# A nanobody against a helical patch of a plasmid mobilization protein

An aspartate on a helix of the target, a plasmid mobilization protein from Erysipelotrichales, sat hydrogen-bonded to the backbone of the starting nanobody's CDR2 loop. Beyond it lay a largely hydrophobic surface and a short loop.

Target sequence: MRKRTKEVLFRMTDEEYIFFSEKVIESGLSKQKYLLAAALDKEITNGKELGALTELNKNMAKQLSAINQVITDLDGFLTFNEIYGELPDNEEIHSLIEQFKECRFEGVMLWELLRSYLVDQNQKLD

Starting nanobody: QVQLQESGGGLVQPGGSLRLSCAASGDISGHNIMGWYRQAPGHQRELVAVKFEGVLEIYTESVKGRFTISRDNARKMVYLQMNSLKPEDTAVYYCNALLISRRGSELDPSDYWGQGTQVTVSS

Structure prediction before any mutation:
């Protein structure tokens, strides 16, 4: 009595088959054992999770743009007040500028990590 | 070199509305802050409204809720929508631009003023 009674059929290009065959030879396994080990051990990125991360990337870009607008306005406020003296000079505004600059820096670093991950995932799907 | 030209002033009844326009010519690219001042006879020039490049807008207390400043950067225009006008709003209105630039790390701002446009609110 055979224990493996289910089969899956799929096709490869000639180039894919050459590469696959080289991998099987290197492994020392049969084609069946190689495919089964690769399929059962490999983590495949969930397409729903990738979609959610893509939306997060768009939202992060919007947030960083908004932070930059706030920094620009606060710097403009301090400059305007220095020149014209009509608005209150405010140590709290200067401190807020530095806090937003720190948030922007941290946001850019996190965004770069997310972007790198998304590029890697798209290359795996191709 | 920047030149500012106001328009849209005139005579209006109390409670009426006017929209002032200011056209900028020359190079106003970069960081700039634009606004409106006014001066009545026998009074000092006073800030009416200022619009920063992002979202920040500042108004003098007497015009809050009645006046709205806006910008169209593509057309190099700044506007002042004046609603619910009062006789106390009678003045010459001046457009102002403050261009912020840096020479190395030092601040090097330039300011420009228009010729003014008369707004008269009479009962």
């Amino acid at each position: 009595m055979r224990k493996r009674t289910k089969e899956v059929l799929f096709r490869m290009t000639d180039e894919e088959y050459i590469f696959f065959s080289e991998k099987v030879i290197e492994s020392g396994l049969s084609k069946q054992k190689y495919l089964l080990a690769a399929a059962l051990d490999k983590e495949i990125t969930n397409g729903k999770e990738l979609g959610a991360l893509t939306e997060l990337n768009k939202n992060m870009a919007k947030q960083l743009s908004a932070i930059n607008q706030v920094i620009t306005d606060l710097d403009g406020f301090l400059t305007f007040n220095e020149i014209y003296g009509e608005l209150p000079d405010n140590e709290e505004i200067h401190s807020l500028i530095e806090q937003f600059k720190e948030c922007r820096f941290e946001g850019v670093m996190l965004w770069e990590l997310l972007r790198s991950y998304l590029v890697d995932q798209n290359q795996k799907l191709d | 070199q920047v030149q500012l030209q106001e328009s849209g002033g005139g005579l209006v009844q109390p409670g009426g509305s006017l929209r002032l326009s200011c056209a900028a010519s020359g190079d106003i690219s970069g960081h700039n802050i634009m606004g409106w001042y006014r001066q009545a006879p026998g009074h000092q020039r006073e800030l009416v409204a200022v619009k920063f490049e992002g979202v920040l807008e500042i108004y003098t207390e007497s015009v809050k809720g009645r006046f709205t400043i806006s910008r169209d950067n593509a057309r190099k225009m700044v506007y002042l929508q004046m609603n619910s006008l009062k006789p106390e709003d009678t003045a010459v209105y001046y457009c102002n631009a403050l261009l912020i630039s840096r020479r190395g790390s030092e601040l090097d701002p330039s300011d420009y003023w228009g010729q003014g446009t008369q707004v008269t609110v009479s009962s």

That aspartate was target Asp73, and the surface included target Phe77, Phe80, Ile83 and Tyr84. Numbering is sequential along each chain, not by an antibody scheme. All structures and binding outcomes were computed, and none was measured. Each round made replacements in the parent, the best nanobody up to that point.

## The CDR2 turn and CDR3 along the helix

Round 1 tried G54N+I100H+D111V. The Gly54 backbone had hydrogen-bonded to target Asp73, Ile100 had touched target Thr79, and Asp111 had hydrogen-bonded to target Tyr84. Predicted binding seemed about level with the parent, which stayed. Asn54 added hydrogen bonds to target Gln69 and Asp73, His100 kept its contact, and Val111 lost its bond, so gains and losses may have cancelled.

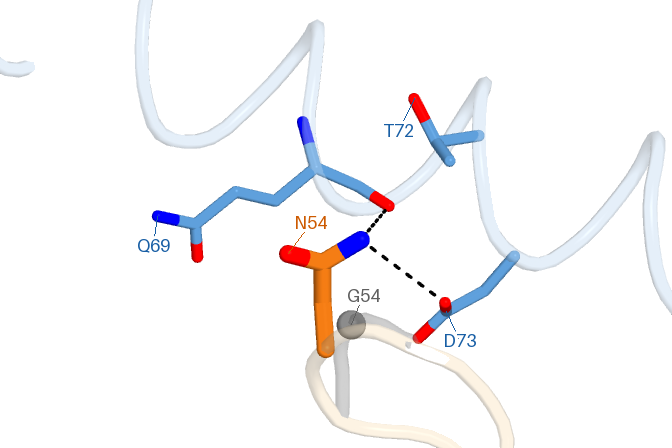
G54N near target Gln69, Thr72 and Asp73, with the parent laid onto the new pose, the old side chain gray, the new one orange and target residues blue. In every panel, a dashed line is a polar contact in that particular model; the discussion ignores those that don't recur across predictions.

Round 2 made F52R+E53L+L56D. Phe52 had covered target Asp73, Gly76, Phe77 and Phe80, Leu56 had shared Asp73 and Phe77, and Glu53 had only grazed the helix. Against the parent, the variant ranked far lower for predicted binding. No reliable pose emerged, though charges plausibly suited this hydrophobic patch poorly.

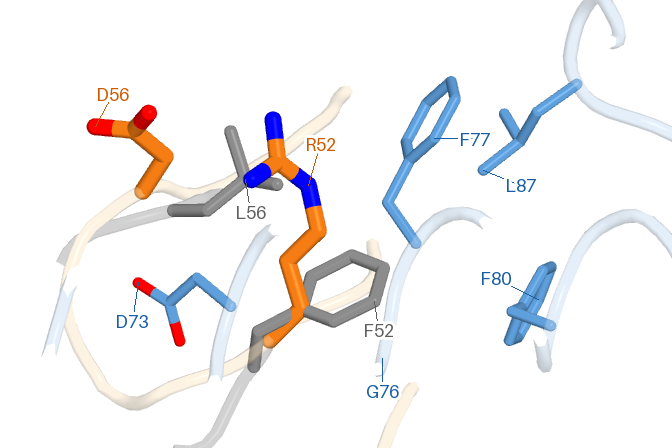
F52R and L56D laid onto the parent's pose, near target Asp73, Phe77 and Phe80.

Round 3 combined E53D+L56I+L98F+R102E. Besides the CDR2 contacts just described, Leu98 had rested on target Phe80, Ile83 and Tyr84, and Arg102 had formed a salt bridge with target Asp75. One would expect this variant to bind far more weakly than the parent. It could not be placed confidently; repulsion between Glu102 and target Asp75 was one possible cause, crowding by Phe98 another.

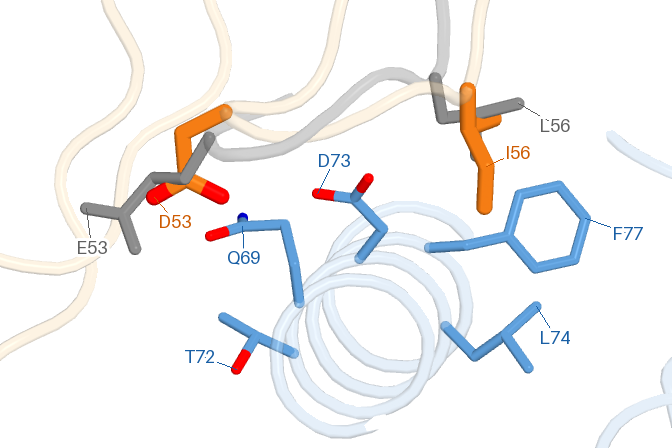
L56I and E53D near target Thr72, Asp73 and Phe77.

Round 4 introduced I33S+G54P+L98G+D111K. Ile33 had touched target Gly76 and Phe80, Gly54 had bonded to target Asp73, and Leu98 and Asp111 had met target Tyr84. I read the prediction as a large loss for binding. The pose was uncertain, but Ser33 and Gly98 would remove hydrophobic bulk, and proline lacks a backbone NH to donate.

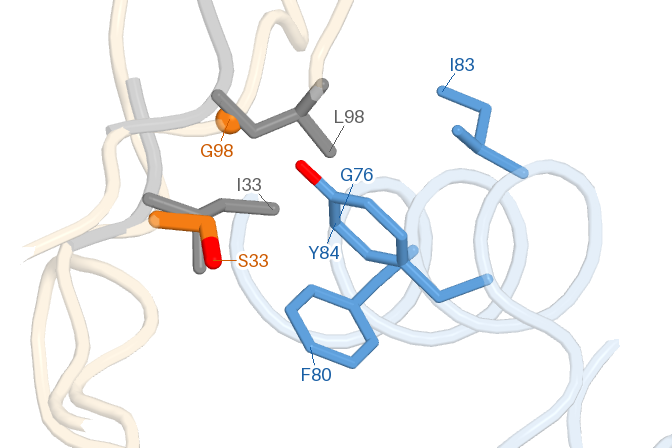
L98G and I33S laid onto the parent's pose, near target Gly76, Phe80, Ile83 and Tyr84.

## The CDR2 strands and the target loop

Round 5 tested I58Y alone, where Ile58 had contacted target Phe77 and Leu87. The variant was a better predicted binder and became the parent. Tyr58 lay against target Leu87 and Pro88, and framework Leu47 reached target Glu86, although Phe52 left target Phe80. The broad ring probably fitted the loop better, as aromatics often do beside proline.

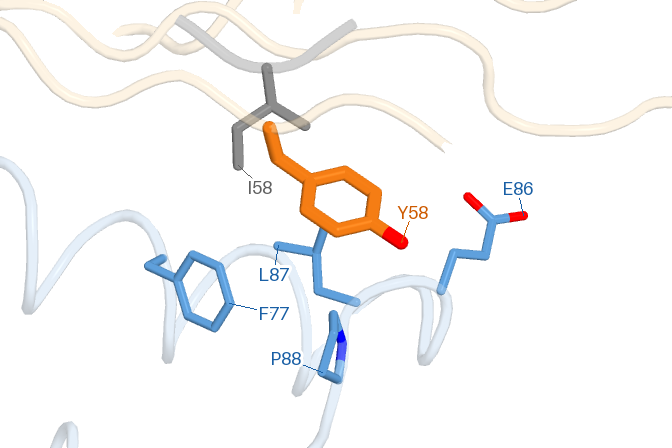
I58Y with target Phe77, Glu86, Leu87 and Pro88.

Round 6 tried H31N+E53N+Y58G+P109A. His31 had touched target Thr72, the Glu53 backbone now bonded to target Asp73, Tyr58 covered the loop, and Pro109 met target Ile83. Computed binding seemed far weaker than the parent's. Without a dependable pose, I could only suspect the missing Tyr58 ring as a contributor.

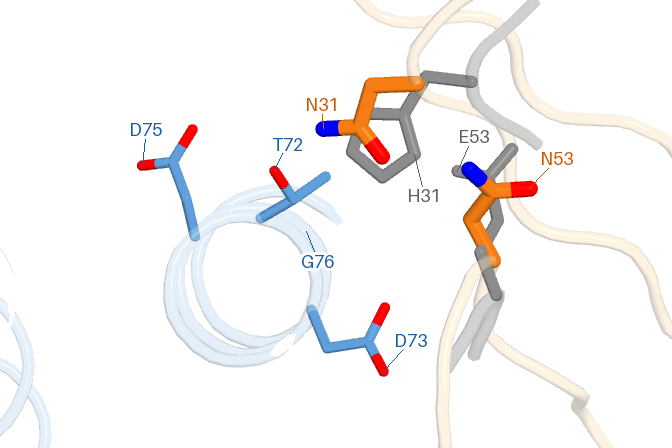
H31N and E53N near target Thr72, Asp73, Asp75 and Gly76.

Round 7 made F52Y+G54L+L56Q. All three old residues had engaged target Asp73, with Phe52 and Leu56 also against target Phe77. Benchmarked against the parent, predicted binding ranked far lower. The geometry was unresolved, but as in round 2, polar groups at binder positions 52 and 56 may have been costly to bury.

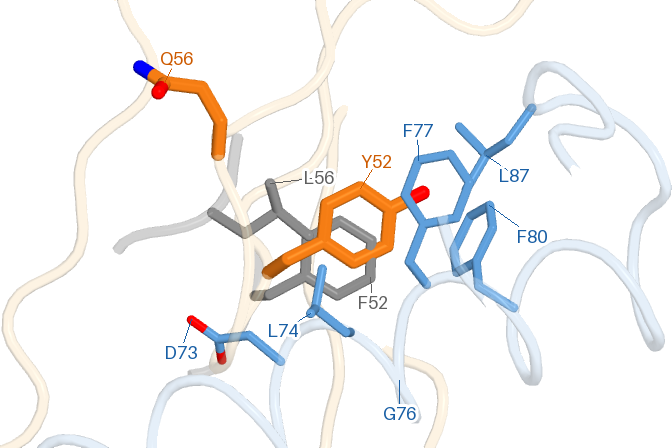
F52Y and L56Q laid onto the parent's pose, near target Asp73, Gly76 and Phe77.

Round 8 combined E53K+G54F+L98I+L107Y. Glu53 and Gly54 had offered their backbones to target Asp73, Leu98 had met target Phe80, Ile83 and Tyr84, and Leu107 had touched target Thr79. The variant was expected to bind more tightly and became the parent. Both backbone bonds survived, and Phe54 spread over target Gln69, Thr72 and Asp73. Ile98 gave up target Ile83, and Tyr107 made little contact. The Phe54 ring, or Lys53's positive charge near an acidic helix, may have helped, but neither was isolated.

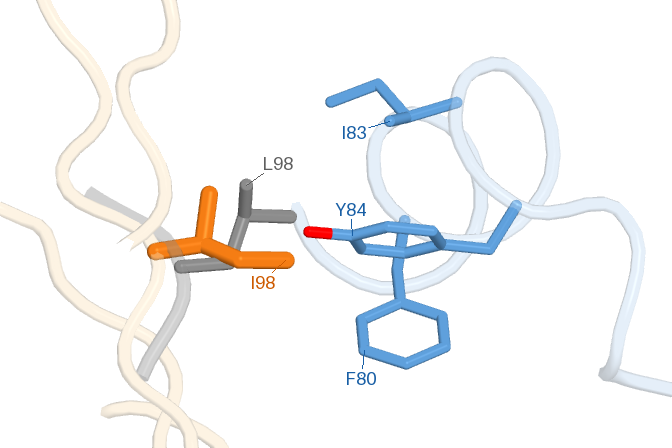
L98I with target Phe80, Ile83 and Tyr84.

## The aromatic patch and CDR1

Round 9 introduced V50M+F54Y+R102Y+D111F. The old residues had contacted target Phe80, the Asp73 region, Asp75 and Tyr84, respectively. As I saw it, this was a large predicted loss. Met50 and Tyr54 kept their contacts, but Tyr102 reduced the salt bridge to a hydrogen bond, Phe111 touched target Tyr84 without bonding, and binder Tyr37 lost its packing against target Glu86. Weaker polar contacts or added bulk could have been responsible.

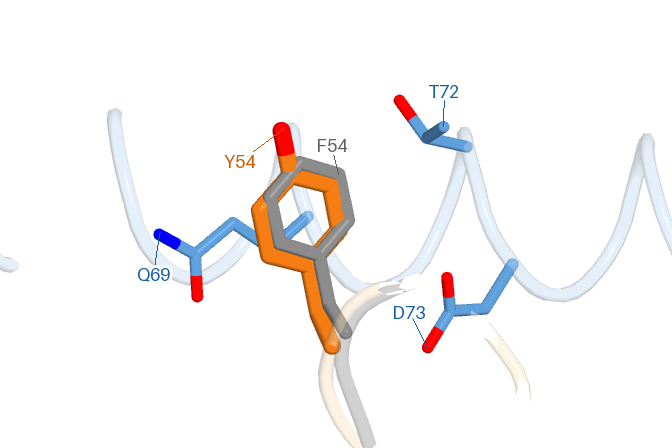
F54Y with target Gln69, Thr72 and Asp73.

Round 10 tried H31Y+N96M+P109W. His31 had touched target Thr72, Asn96 by now only brushed target Phe80 and Tyr84, and Pro109 had met target Ile83. The variant was modelled as a better binder and was carried forward. Tyr31 added target Gly76 and a hydrogen bond to Asp73, Met96 settled against both aromatics, and Trp109 kept target Ile83. Binder Val55 gained packing, while Arg102 traded its salt bridge for a hydrogen bond to target Thr79. Fuller coverage of the helix likely explained the joint gain.

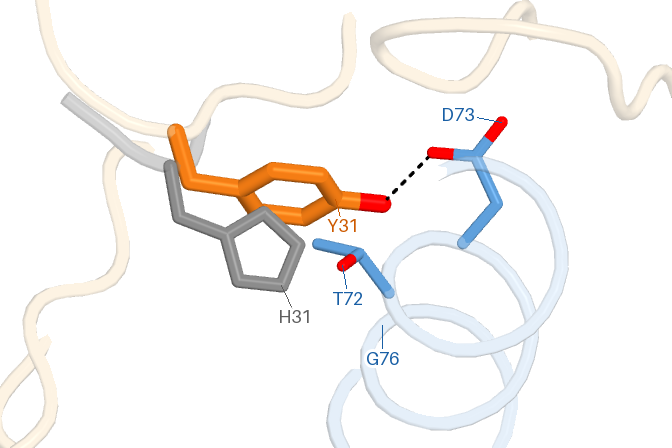
H31Y with target Thr72, Asp73 and Gly76.

Round 11 made Y31F+Y58T+D111L. Tyr31 had bonded to target Asp73, Tyr58 had covered target Leu87 and Pro88, and Asp111 had bonded to target Tyr84. Predicted binding strength seemed far below the parent's. Phe31 held no stable contact, Thr58 kept only target Leu87, and Leu111 packed without bonding. Binder Arg102 and Tyr107 also lost hydrogen bonds. The Tyr31 hydroxyl may have anchored its ring, although all three replacements removed interactions.

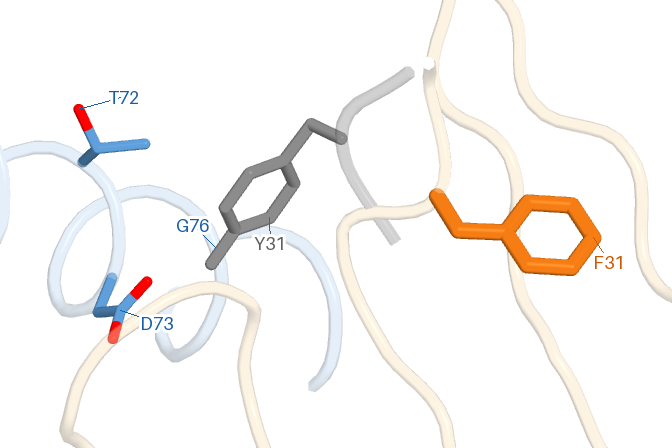
Y31F with target Thr72, Asp73 and Gly76.

## Around target Asp73 and the interface rim

Round 12 combined F54Y+V55F+L56T. The old residues had surrounded target Asp73, with Val55 also on target Val70 and Leu56 on target Leu74. Computed binding ranked about equal to the parent, which was retained. Tyr54 matched the old contacts, Phe55 packed against target Gln69 and Val70, and Thr56 lost target Leu74. Their backbone bonds all persisted, which may explain the tolerance.

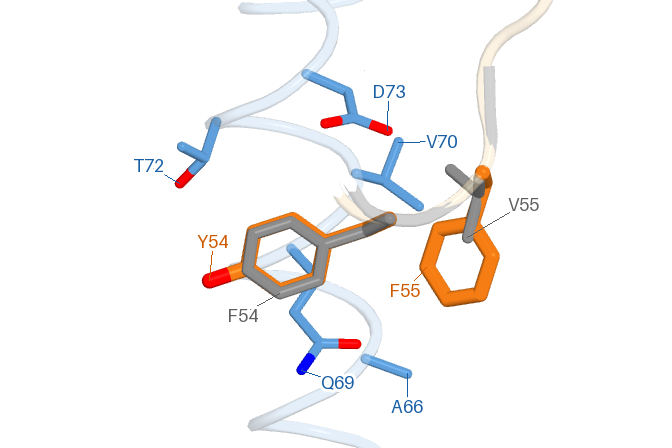
F54Y and V55F near target Gln69, Val70, Thr72 and Asp73.

Round 13 introduced F52I+F54Y+I98F+Y107D. Phe52 and Phe54 had flanked target Asp73, and Ile98 had met target Phe80 and Tyr84. In this parent, Tyr107 lay along target Thr79, Glu82 and Ile83, bonding to Glu82. One would expect far weaker binding than the parent's. No trustworthy pose resulted. Since Tyr54 had been tolerated in round 12, the lost Phe52 ring, bulky Phe98 or acidic Asp107 seemed likelier causes.

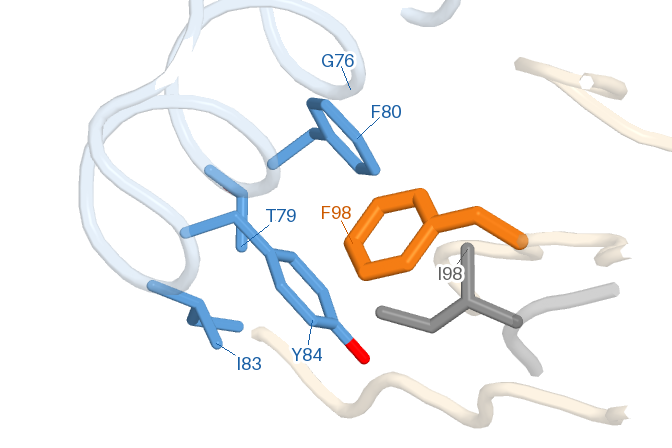
I98F near target Thr79, Phe80, Ile83 and Tyr84.

Round 14 tested F54P alone. Phe54 had covered target Gln69, Thr72 and Asp73, bonding to the last through its backbone. I took the result as a predicted loss for binding. Pro54 touched the same residues but lost that bond, and binder Tyr31 and Lys53 lost theirs to target Asp73 too. Proline's missing NH probably unsettled the network, and new packing by Phe52 and Leu56 did not compensate.

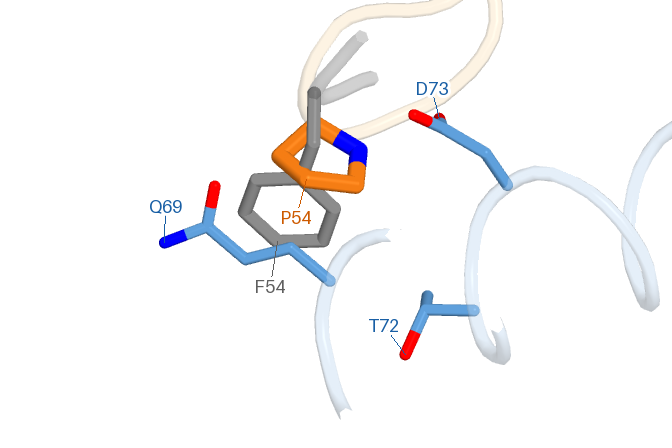
F54P with target Gln69, Thr72 and Asp73.

Round 15 tried Y31H+Y58R+Y107D+D111S. Tyr31, Tyr107 and Asp111 had bonded to target Asp73, Glu82 and Tyr84, respectively, and Tyr58 had covered the loop. The variant was a far worse predicted binder than the parent. His31 retreated to target Thr72, Arg58 exchanged target Pro88 for Phe77, and Asp107 and Ser111 scarcely reached the target. The lost hydrogen bonds, and perhaps repulsion from target Glu82, apparently outweighed packing gained elsewhere.

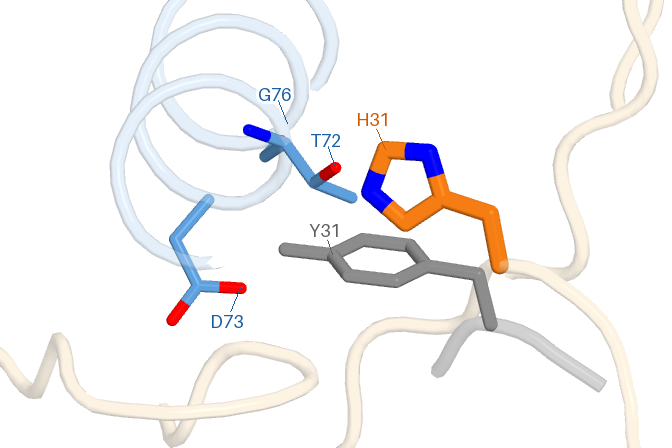
Y31H with target Thr72, Asp73 and Gly76.

## The whole interface

The best design came from round 10 and carried H31Y+E53K+G54F+I58Y+N96M+L98I+L107Y+P109W. Its predicted binding ranked far above the start, with a moderately confident interface.

Final nanobody: QVQLQESGGGLVQPGGSLRLSCAASGDISGYNIMGWYRQAPGHQRELVAVKFKFVLEYYTESVKGRFTISRDNARKMVYLQMNSLKPEDTAVYYCMAILISRRGSEYDWSDYWGQGTQVTVSS

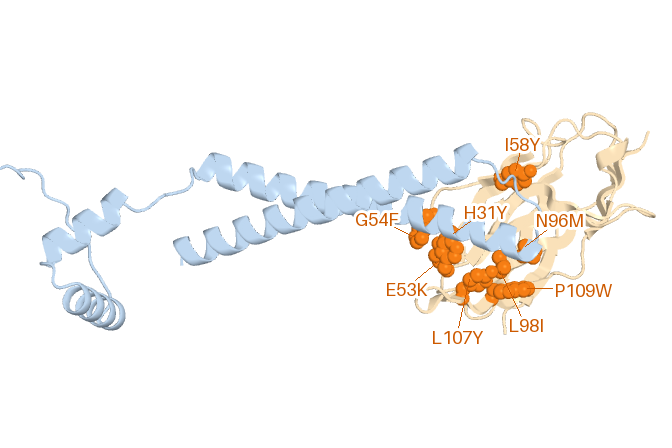
The final complex, with the target pale blue, the binder pale orange and side chains that differ from the start as orange spheres.

The predictions favored surrounding target Asp73 with the backbone of binder positions 53 to 56 and a tyrosine at 31, with an aromatic ring at 54 lying on the helix. They favored hydrophobic binder residues Ile33, Val50, Phe52, Met96, Ile98 and Trp109 over the target surface from Gly76 to Tyr84. At the edges, they favored Tyr58 against target Leu87 and Pro88, the only gain traced to a single replacement, and hydrogen-bonding side chains at binder positions 37, 102, 107 and 111.

They disfavored proline at binder position 54. Less certainly, because these replacements came in groups, they also disfavored replacing Phe52, shrinking Tyr58, putting glycine or phenylalanine at 98, and placing acidic side chains opposite target Asp73, Asp75 or Glu82.